# Reading a nanobody interface with a HIT domain protein

The starting design is a nanobody (VHH) set against a HIT domain-containing protein from Actinomycetes. Both chains are numbered sequentially, with no antibody numbering scheme.

Target: MATEPSDYVKHLPIGEQIPFDADGIPGWEIFPFEGDLRVKKLEPPVLPEPARNGAPGGTPCQPCSWQDSDYIWTDEHWRLRTFPEASIPALVMLEPREHCDLADLPAERAAELGALFQRVERAILTLGGIARVHVARYGDGGDHLHWWFSARPEGMLQMRGSCLLIWEDVLPKVEAERWAATNRTIAAAMAADGGSAHV

Starting nanobody: QVQLVESGGGLVRPGGSLRLSCAASGSSISRYDLGWYRQAPGKQRELVARISIFGNTDYADSVKGRFTISRDNAKNAVYLQMNSLKPEDTAVYYCNAERDYIPYLRYWGQGTQVTVSS

Folding the sequences together gives this model.
């Protein structure tokens, strides 16, 4: 547990005005906001960091308390879930059933990831009209390992890159009946190769 | 950006009931997992009850069958019905909202005192 800033952090311009760069991401067409933007001043580091959900000293692990019926698809070792609503064509999270972080993932589970990532991507692609599936692991809030799979709709070049989930935050939600049908399709595609769909 | 304000605490006799309410403002709770935690003097804060965005509930063993958590997304509120109260339930009760999304967000209320005594 770090109690002092790293050398990298010590050289950051904490509290200083950072010049706005119109040629950077905020000026790119993929960035969904415009207007008189300013770079926020960096705040000092917070050490030790607040404990994540499921970590020692944090709130109890949420995924460990959930049932298979809360997920769209599960098998013996893995679970796939979504949210009740979203603004992009598909948004799912893949989790190991057992509580662990990436560094602690057992070797057998780690060996399964490549094929499993392909399965989830192919399941999403069955929807049609999907240009790319973005895959990301962050882990800043939850200690229980999970990967995000986010679908970029075909033709929407403006949603490319690191801003897809920023667009998700600001766009109107997919209609509820269509969202449910989407998740049934993904779950059924997963179940075709094993495990159980729950939607 | 979410503010949580608890109400409904107070002094009650053993065996009595209380209903705690937590009003949220600033943002919709529909994307949040919601919970009630409590902290008695000299003890660590502990989970009492949680309700997920799916409606799934989770209770501490010490309160199962006596407490019921519920949410009303339309009213932007979460509730804890506490029945068959015991002196051991005496604590400050905190409302919690967590969104495991990008970014991760966690909020706490300031707490409401519940005292169970003769």
């Amino acid at each position: 547990m770090a109690t002092e800033p790293s050398d990298y952090v010590k050289h950051l311009p904490i509290g200083e005005q950072i010049p706005f760069d119109a040629d950077g991401i905020p000026g790119w067409e993929i960035f969904p906001f415009e207007g008189d933007l300013r770079v926020k001043k960096l705040e000092p580091p917070v050490l030790p960091e607040p404990a994540r959900n499921g970590a020692p000293g944090g709130t109890p692990c949420q995924p460990c308390s959930w049932q298979d019926s809360d997920y769209i698809w599960t098998d013996e070792h893995w679970r796939l879930r979504t949210f009740p609503e979203a603004s992009i064509p598909a948004l799912v999270m893949l989790e190991p059933r057992e509580h662990c972080d990436l560094a602690d993932l057992p070797a057998e589970r780690a060996a399964e990831l490549g094929a499993l990532f392909q399965r989830v991507e192919r399941a999403i692609l069955t929807l049609g009209g999907i240009a790319r599936v973005h895959v990301a692991r962050y882990g800043d809030g939850g200690d229980h390992l999970h990967w995000w799979f986010s679908a970029r709709p075909e033709g929407m070049l403006q949603m490319r890159g690191s801003c897809l989930l920023i667009w998700e935050d600001v766009l109107p939600k997919v209609e509820a009946e269509r969202w449910a049908a989407t998740n049934r399709t993904i779950a059924a595609a997963m179940a075709a190769d094993g495990g159980s769909a729950h939607v | 950006q979410v503010q949580l304000v608890e109400s409904g605490g107070g002094l009650v006799r053993p065996g009595g009931s209380l209903r705690l309410s937590c009003a949220a403002s600033g943002s919709s709770i529909s994307r949040y997992d919601l919970g009630w935690y409590r902290q008695a003097p000299g003890k660590q804060r502990e989970l009492v009850a949680r309700i997920s965005i799916f409606g799934n509930t989770d209770y501490a063993d010490s309160v199962k069958g006596r407490f019921t958590i519920s949410r009303d997304n339309a009213k932007n509120a979460v509730y804890l019905q506490m029945n068959s109260l015991k002196p051991e339930d005496t604590a400050v009760y905190y409302c919690n909202a967590e969104r495991d999304y990008i970014p991760y967000l966690r909020y706490w209320g300031q707490g409401t005192q519940v005292t169970v005594s003769s």

The nanobody's CDR3 lays Y101 and I102 against a largely hydrophobic target patch of F83, L91, Y138, W148 and L165. Its CDR2 and framework meet the target loop around T59, P60 and Q62, while R31 in CDR1 pairs with the target's E85 and E168. All structures and binding effects here are computed, so experiments could disagree.

## 1. Positions 31 and 50

This mutant changes R to Y at position 31 and R to V at position 50. Binder R31 forms salt bridges with target E85 and E168, and binder R50 hydrogen-bonds to target S65 and the backbone of P60 and C61.

Predicted binding is greatly diminished, so the start remains the working design. No reliable bound arrangement emerges. Removing two positive charges from an acidic surface is a plausible cause, though either substitution could dominate.

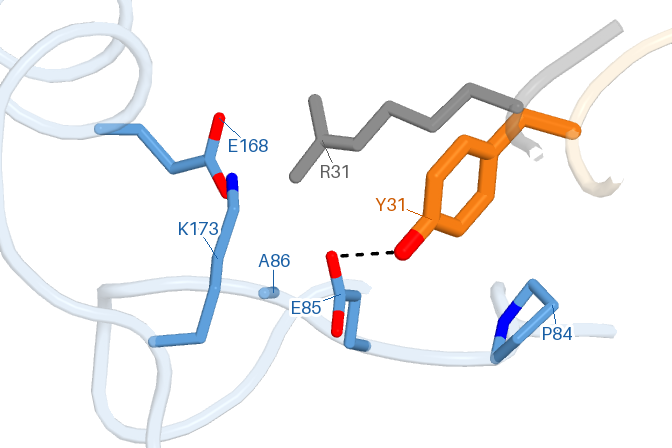
R to Y at position 31 near target E85, E168 and K173, with the old side chain gray, the new one orange and target residues blue. The close-ups each come from a single predicted structure, whose polar contacts are dashed; some don't hold up in repeat predictions, and the text doesn't count them.

## 2. Positions 33 and 102

Here the substitutions are D to S at position 33 and I to P at position 102. Binder D33 hydrogen-bonds to target Q62, and I102 rests against target Y138, W148 and L165.

With these in place, the target is predicted to be engaged better, and both enter the working design. S33 keeps the Q62 bond, P102 still meets W148 and L165, and binder Y101 gains a hydrogen bond to the backbone of target E85. Serine may help by shedding a negative charge, or proline by stiffening CDR3.

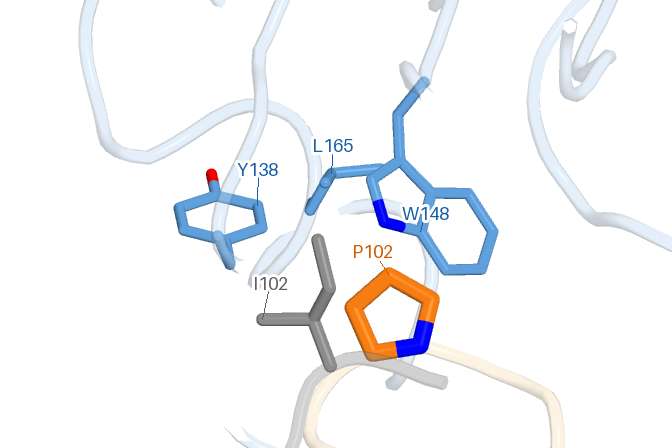
I to P at position 102, beside target Y138, W148 and L165.

## 3. Positions 54 and 98

Next come F to L at position 54 and E to D at position 98. Binder F54 only grazes target D70, R81 and T82, while E98 hydrogen-bonds to target T59 and Q62.

Think of the pair as a large downgrade to predicted binding; neither is kept. The complex cannot be modelled with confidence. Aspartate is one carbon shorter than glutamate and may fall short of those partners, but the leucine could also be responsible.

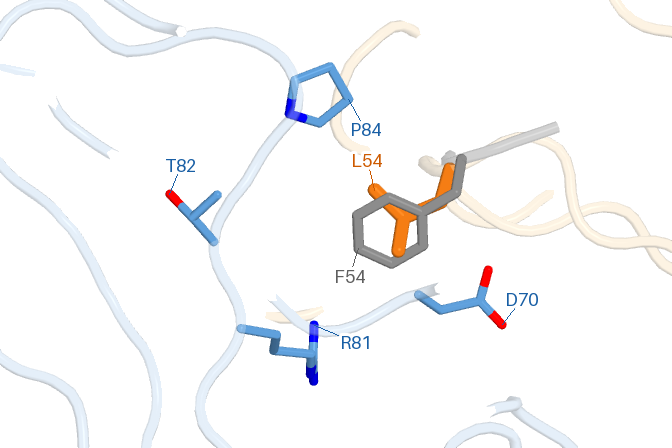
F to L at position 54, with target D70, R81, T82 and P84.

## 4. Positions 58 and 101

This mutant carries D to T at position 58 and Y to N at position 101. Binder D58 brushes target S65. Y101 lies against target F83, E85 and L91 and bonds to the E85 backbone.

The substitutions severely compromise predicted affinity and are dropped. There is no dependable pose to inspect, but small, polar asparagine seems a poor replacement for a ring in a hydrophobic patch.

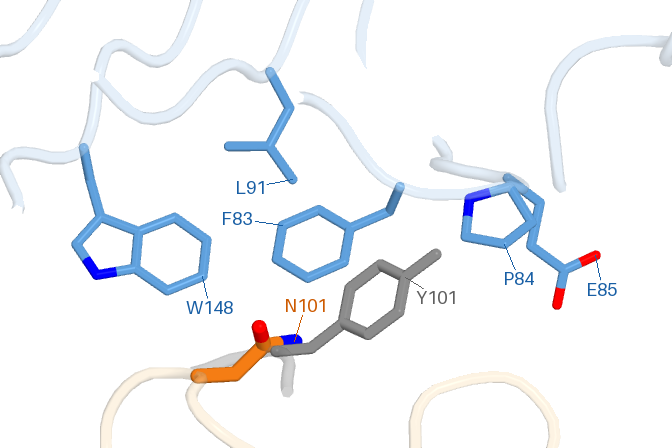
Y to N at position 101, among target F83, P84, E85, L91 and W148.

## 5. Positions 31 and 50

The substitutions are R to L at position 31 and R to K at position 50. Binder R31 pairs with target E85 and E168, while R50 bonds to the target's P60 backbone and leans on Q62.

Modelled binding falls sharply, again without a convincing pose, and both arginines stay. Leucine cannot make salt bridges, and lysine keeps the charge but lacks arginine's flat hydrogen-bonding group. Either loss might matter.

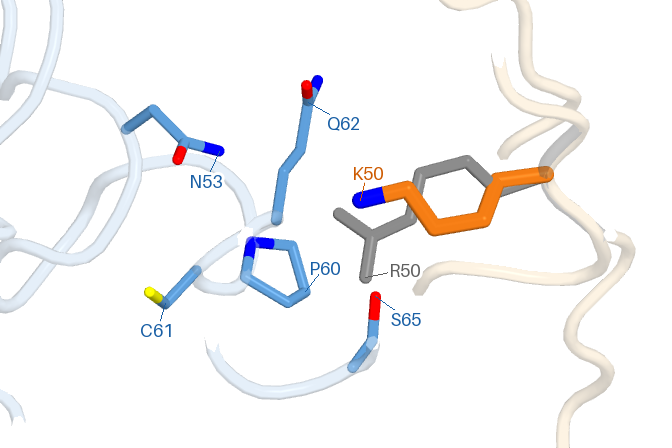
R to K at position 50, laid onto the earlier design's pose near target N53, P60, C61, Q62 and S65.

## 6. Positions 52 and 56

Now we have S to A at position 52 and N to T at position 56. Binder S52 sits against target W66, and N56 hydrogen-bonds to target D70.

With this pair, predicted engagement improves, and both join the working design. A52 stays on W66, T56 keeps the D70 bond and adds packing, and binder F54 settles against both target residues. Small side chains with a little more nonpolar character probably fit this surface more snugly.

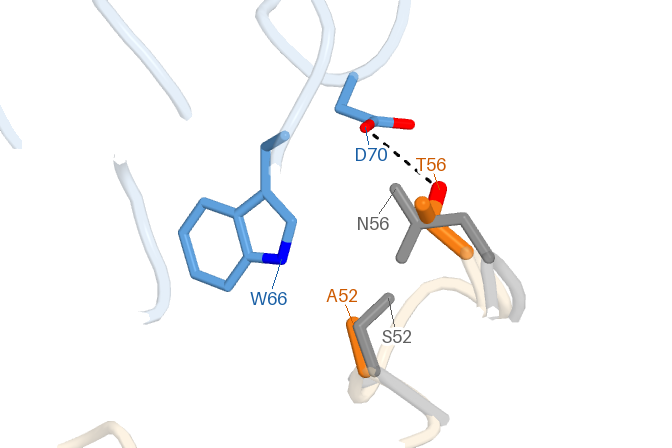
N to T at position 56 and S to A at position 52, facing target W66 and D70.

## 7. Positions 56 and 101

This mutant has T to I at position 56 and Y to F at position 101. Binder T56 hydrogen-bonds to target D70, and Y101 contacts target F83 and L91.

Count this as a major downgrade in predicted binding, so it is set aside. I56 touches D70 but loses the bond, while F101 keeps its neighbors and adds target W148 and E168. Each substitution removes a hydroxyl, and the extra packing apparently cannot compensate.

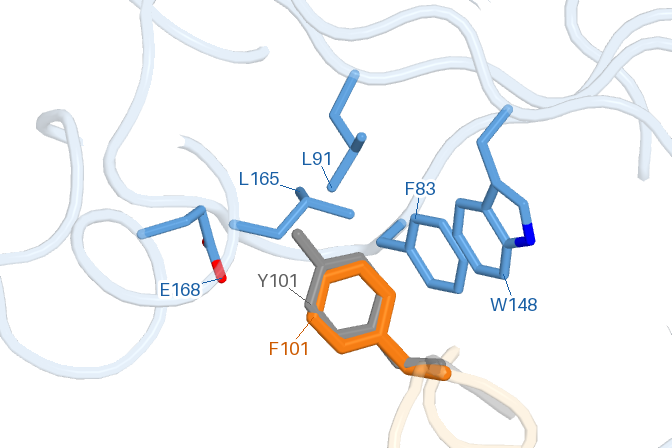
Y to F at position 101, with target F83, L91, W148, L165 and E168.

## 8. Positions 52 and 101

Here it is A to Q at position 52 and Y to L at position 101. Binder A52 touches target W66, and Y101 rests on target F83 and L91.

The changes heavily compromise computed affinity and are discarded. Q52 bonds to target S65 and W66, but binder S33 loses its bond to target Q62. L101 contacts F83 and W148 but misses L91. Glutamine may crowd its site, and leucine may fill the tyrosine's space poorly.

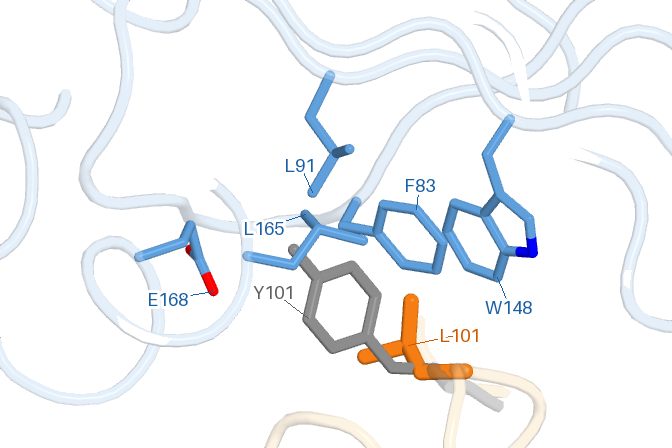
Y to L at position 101, with target F83, L91, W148, L165 and E168.

## 9. Positions 30 and 100

The substitutions are S to L at position 30 and D to G at position 100. Binder S30 hydrogen-bonds to target E85, and D100 to target Q62.

Predicted binding is much diminished, leaving the working design unchanged. Both bonds vanish, as do the salt bridge from binder R99 to target D169 and Y101's contact with target L91. Glycine may also loosen CDR3.

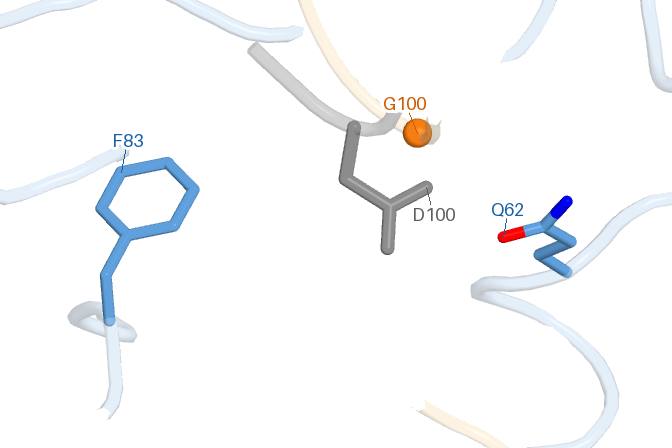
D to G at position 100, near target Q62 and F83.

## 10. Positions 33 and 104

This mutant brings S to I at position 33 and Y to N at position 104. Binder S33 hydrogen-bonds to target Q62, and Y104 lies on target G141.

With these in place, modelled engagement is worse, though the drop is milder than the earlier ones, and neither is retained. I33 presses on target Q62 and W66 without the bond, and N104 touches target D140 and G141. Binder A52 loses W66, suggesting that isoleucine competes for that space.

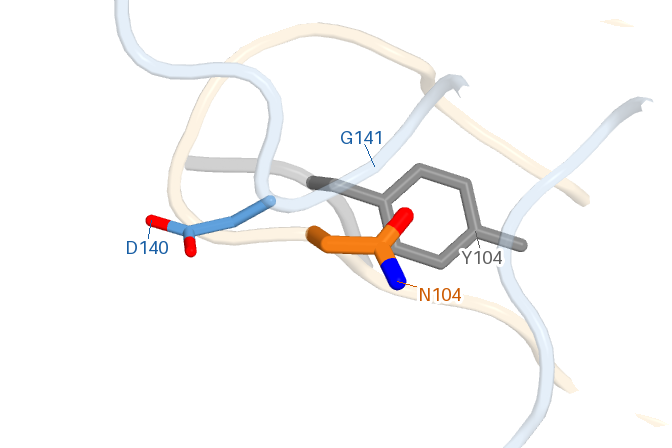
Y to N at position 104, beside target D140 and G141.

## 11. Positions 54 and 104

Next are F to L at position 54 and Y to D at position 104. Binder F54 sits on target W66 and D70, and Y104 on target G141.

Treat this as a steep downgrade to predicted binding; the working design stands. L54 contacts target P84 instead, and D104 bonds to the backbone of target D140 and G141. Placing a negative charge beside D140 may cost more than those bonds return.

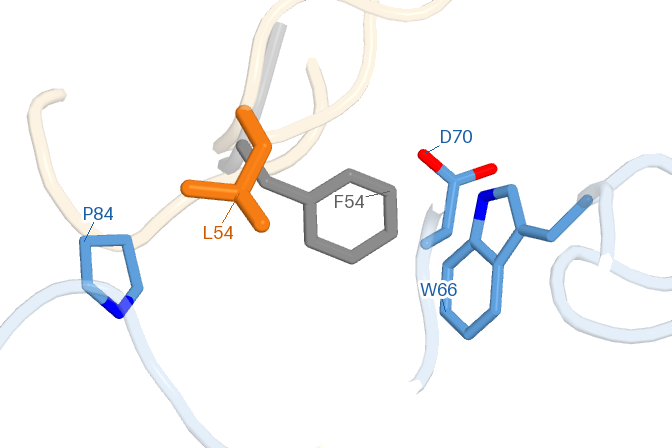
F to L at position 54, with target W66, D70 and P84.

## 12. Positions 50 and 100

Here we have R to N at position 50 and D to Y at position 100. Binder R50 bonds to the target's P60 backbone, and D100 to target Q62.

The mutant badly compromises predicted affinity and is dropped. The pose shifts, with Y100 reaching target residues including W66, H144 and H146, while N50 finds no stable partner. The new contacts seem to come at the expense of established ones, including binder Y101 on target L91.

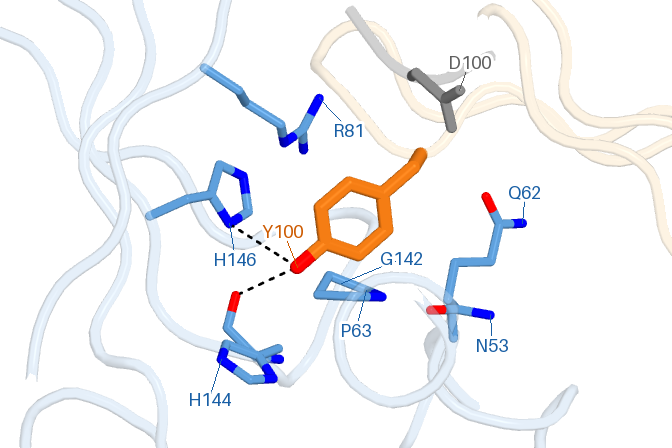
D to Y at position 100, near target N53, Q62, P63, R81, G142, H144 and H146.

## 13. Positions 50 and 53

The substitutions are R to K at position 50 and I to H at position 53. Binder R50 holds target P60 and Q62, while I53 contacts target F83 and P84.

Computed binding drops substantially, so neither is carried forward. K50 bonds to target S65 in place of the P60 backbone, and H53 keeps only P84. Every replacement of R50 has accompanied a large predicted loss, which suggests that charge alone is not enough there.

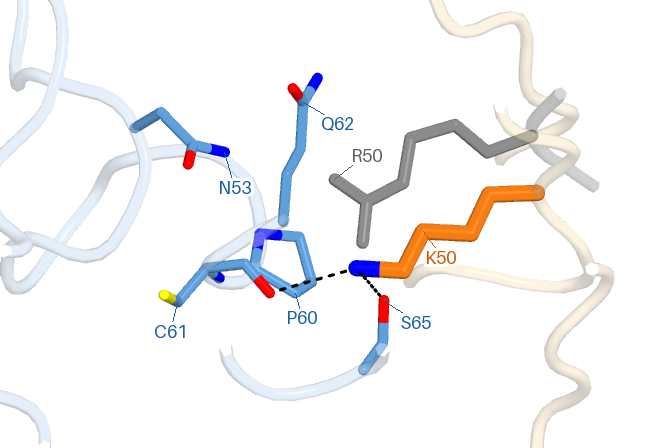
R to K at position 50, with target N53, P60, C61, Q62 and S65.

## 14. Positions 54 and 58

This mutant has F to S at position 54 and D to F at position 58. Binder F54 touches target W66 and D70, and D58 touches target S65.

With these substitutions, predicted engagement is far poorer, and both are discarded. No trustworthy pose emerges to show whether the smaller serine or the bulkier phenylalanine is responsible.

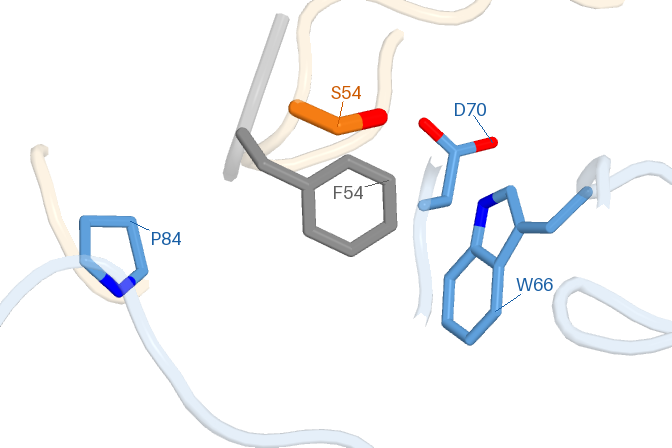
F to S at position 54, near target W66, D70 and P84.

## 15. Positions 33 and 58

Now it is S to P at position 33 and D to K at position 58. Binder S33 hydrogen-bonds to target Q62, and D58 rests on target S65.

Think of this as a large downgrade in modelled binding, with neither change kept. P33 meets target Q62 and W66 without a hydrogen bond, K58 hardly reaches S65, and binder F54 leaves W66 and D70. As with isoleucine, losing the polar link to Q62 may contribute.

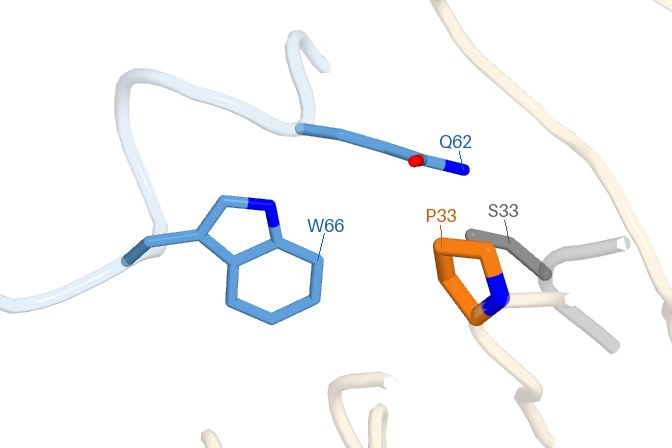
S to P at position 33, beside target Q62 and W66.

## 16. Positions 53 and 54

The substitutions are I to T at position 53 and F to Q at position 54. Binder I53 contacts target F83 and P84, and F54 lies on target W66 and D70.

The pair boosts predicted affinity and enters the working design. T53 keeps P84, Q54 only skims the surface, and binder T56 gains contact with W66. These contacts do not really explain the gain, though polar residues may suit a partly exposed edge.

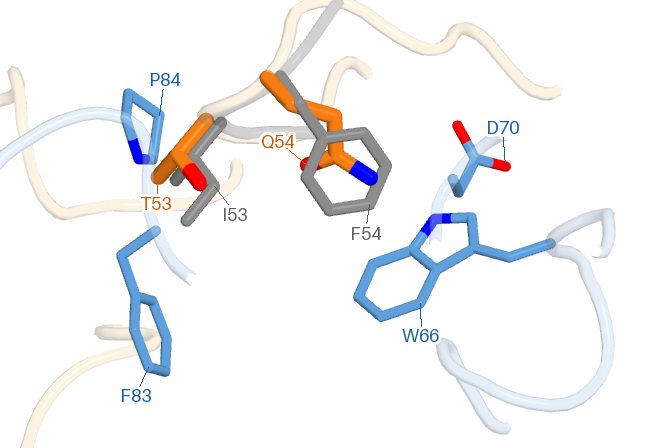
F to Q at position 54 and I to T at position 53, with target W66, D70, F83 and P84.

## What this target wants from a binder

Mutant 16 is the best design overall, with a confidently modelled interface and much better predicted binding than the start. It carries S33, A52, T53, Q54, T56 and P102.

Final nanobody: QVQLVESGGGLVRPGGSLRLSCAASGSSISRYSLGWYRQAPGKQRELVARIATQGTTDYADSVKGRFTISRDNAKNAVYLQMNSLKPEDTAVYYCNAERDYPPYLRYWGQGTQVTVSS

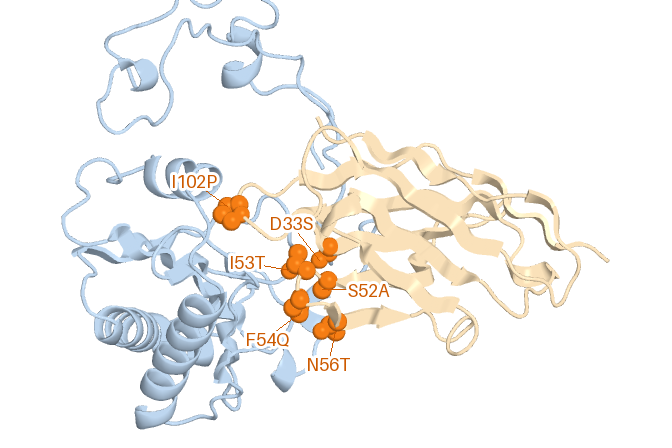
The final complex, with the target pale blue, the binder pale orange and side chains that differ from the start as orange spheres.

Because substitutions came in pairs, individual preferences are inferences. The predictions favor tyrosine at binder position 101 against target F83 and L91, with a compact nonpolar residue at 102 against Y138, W148 and L165. They favor arginines at binder positions 31 and 99 for the target's acidic E85, E168 and D169, and at 50 for its P60 backbone. Binder E98 and the framework's Y37, L47 and W108 hold the target's T59 and P60 stretch.

Elsewhere, the predictions favor small side chains: a hydroxyl at binder position 33 for target Q62, alanine at 52 for W66, and threonine at 56 for D70. Position 54 needs no aromatic ring when glutamine is paired with T53. The changes to avoid, by these predictions, are replacing R31, R50 or Y101, trading hydrogen bonds for nonpolar bulk, and putting an acid beside target D140.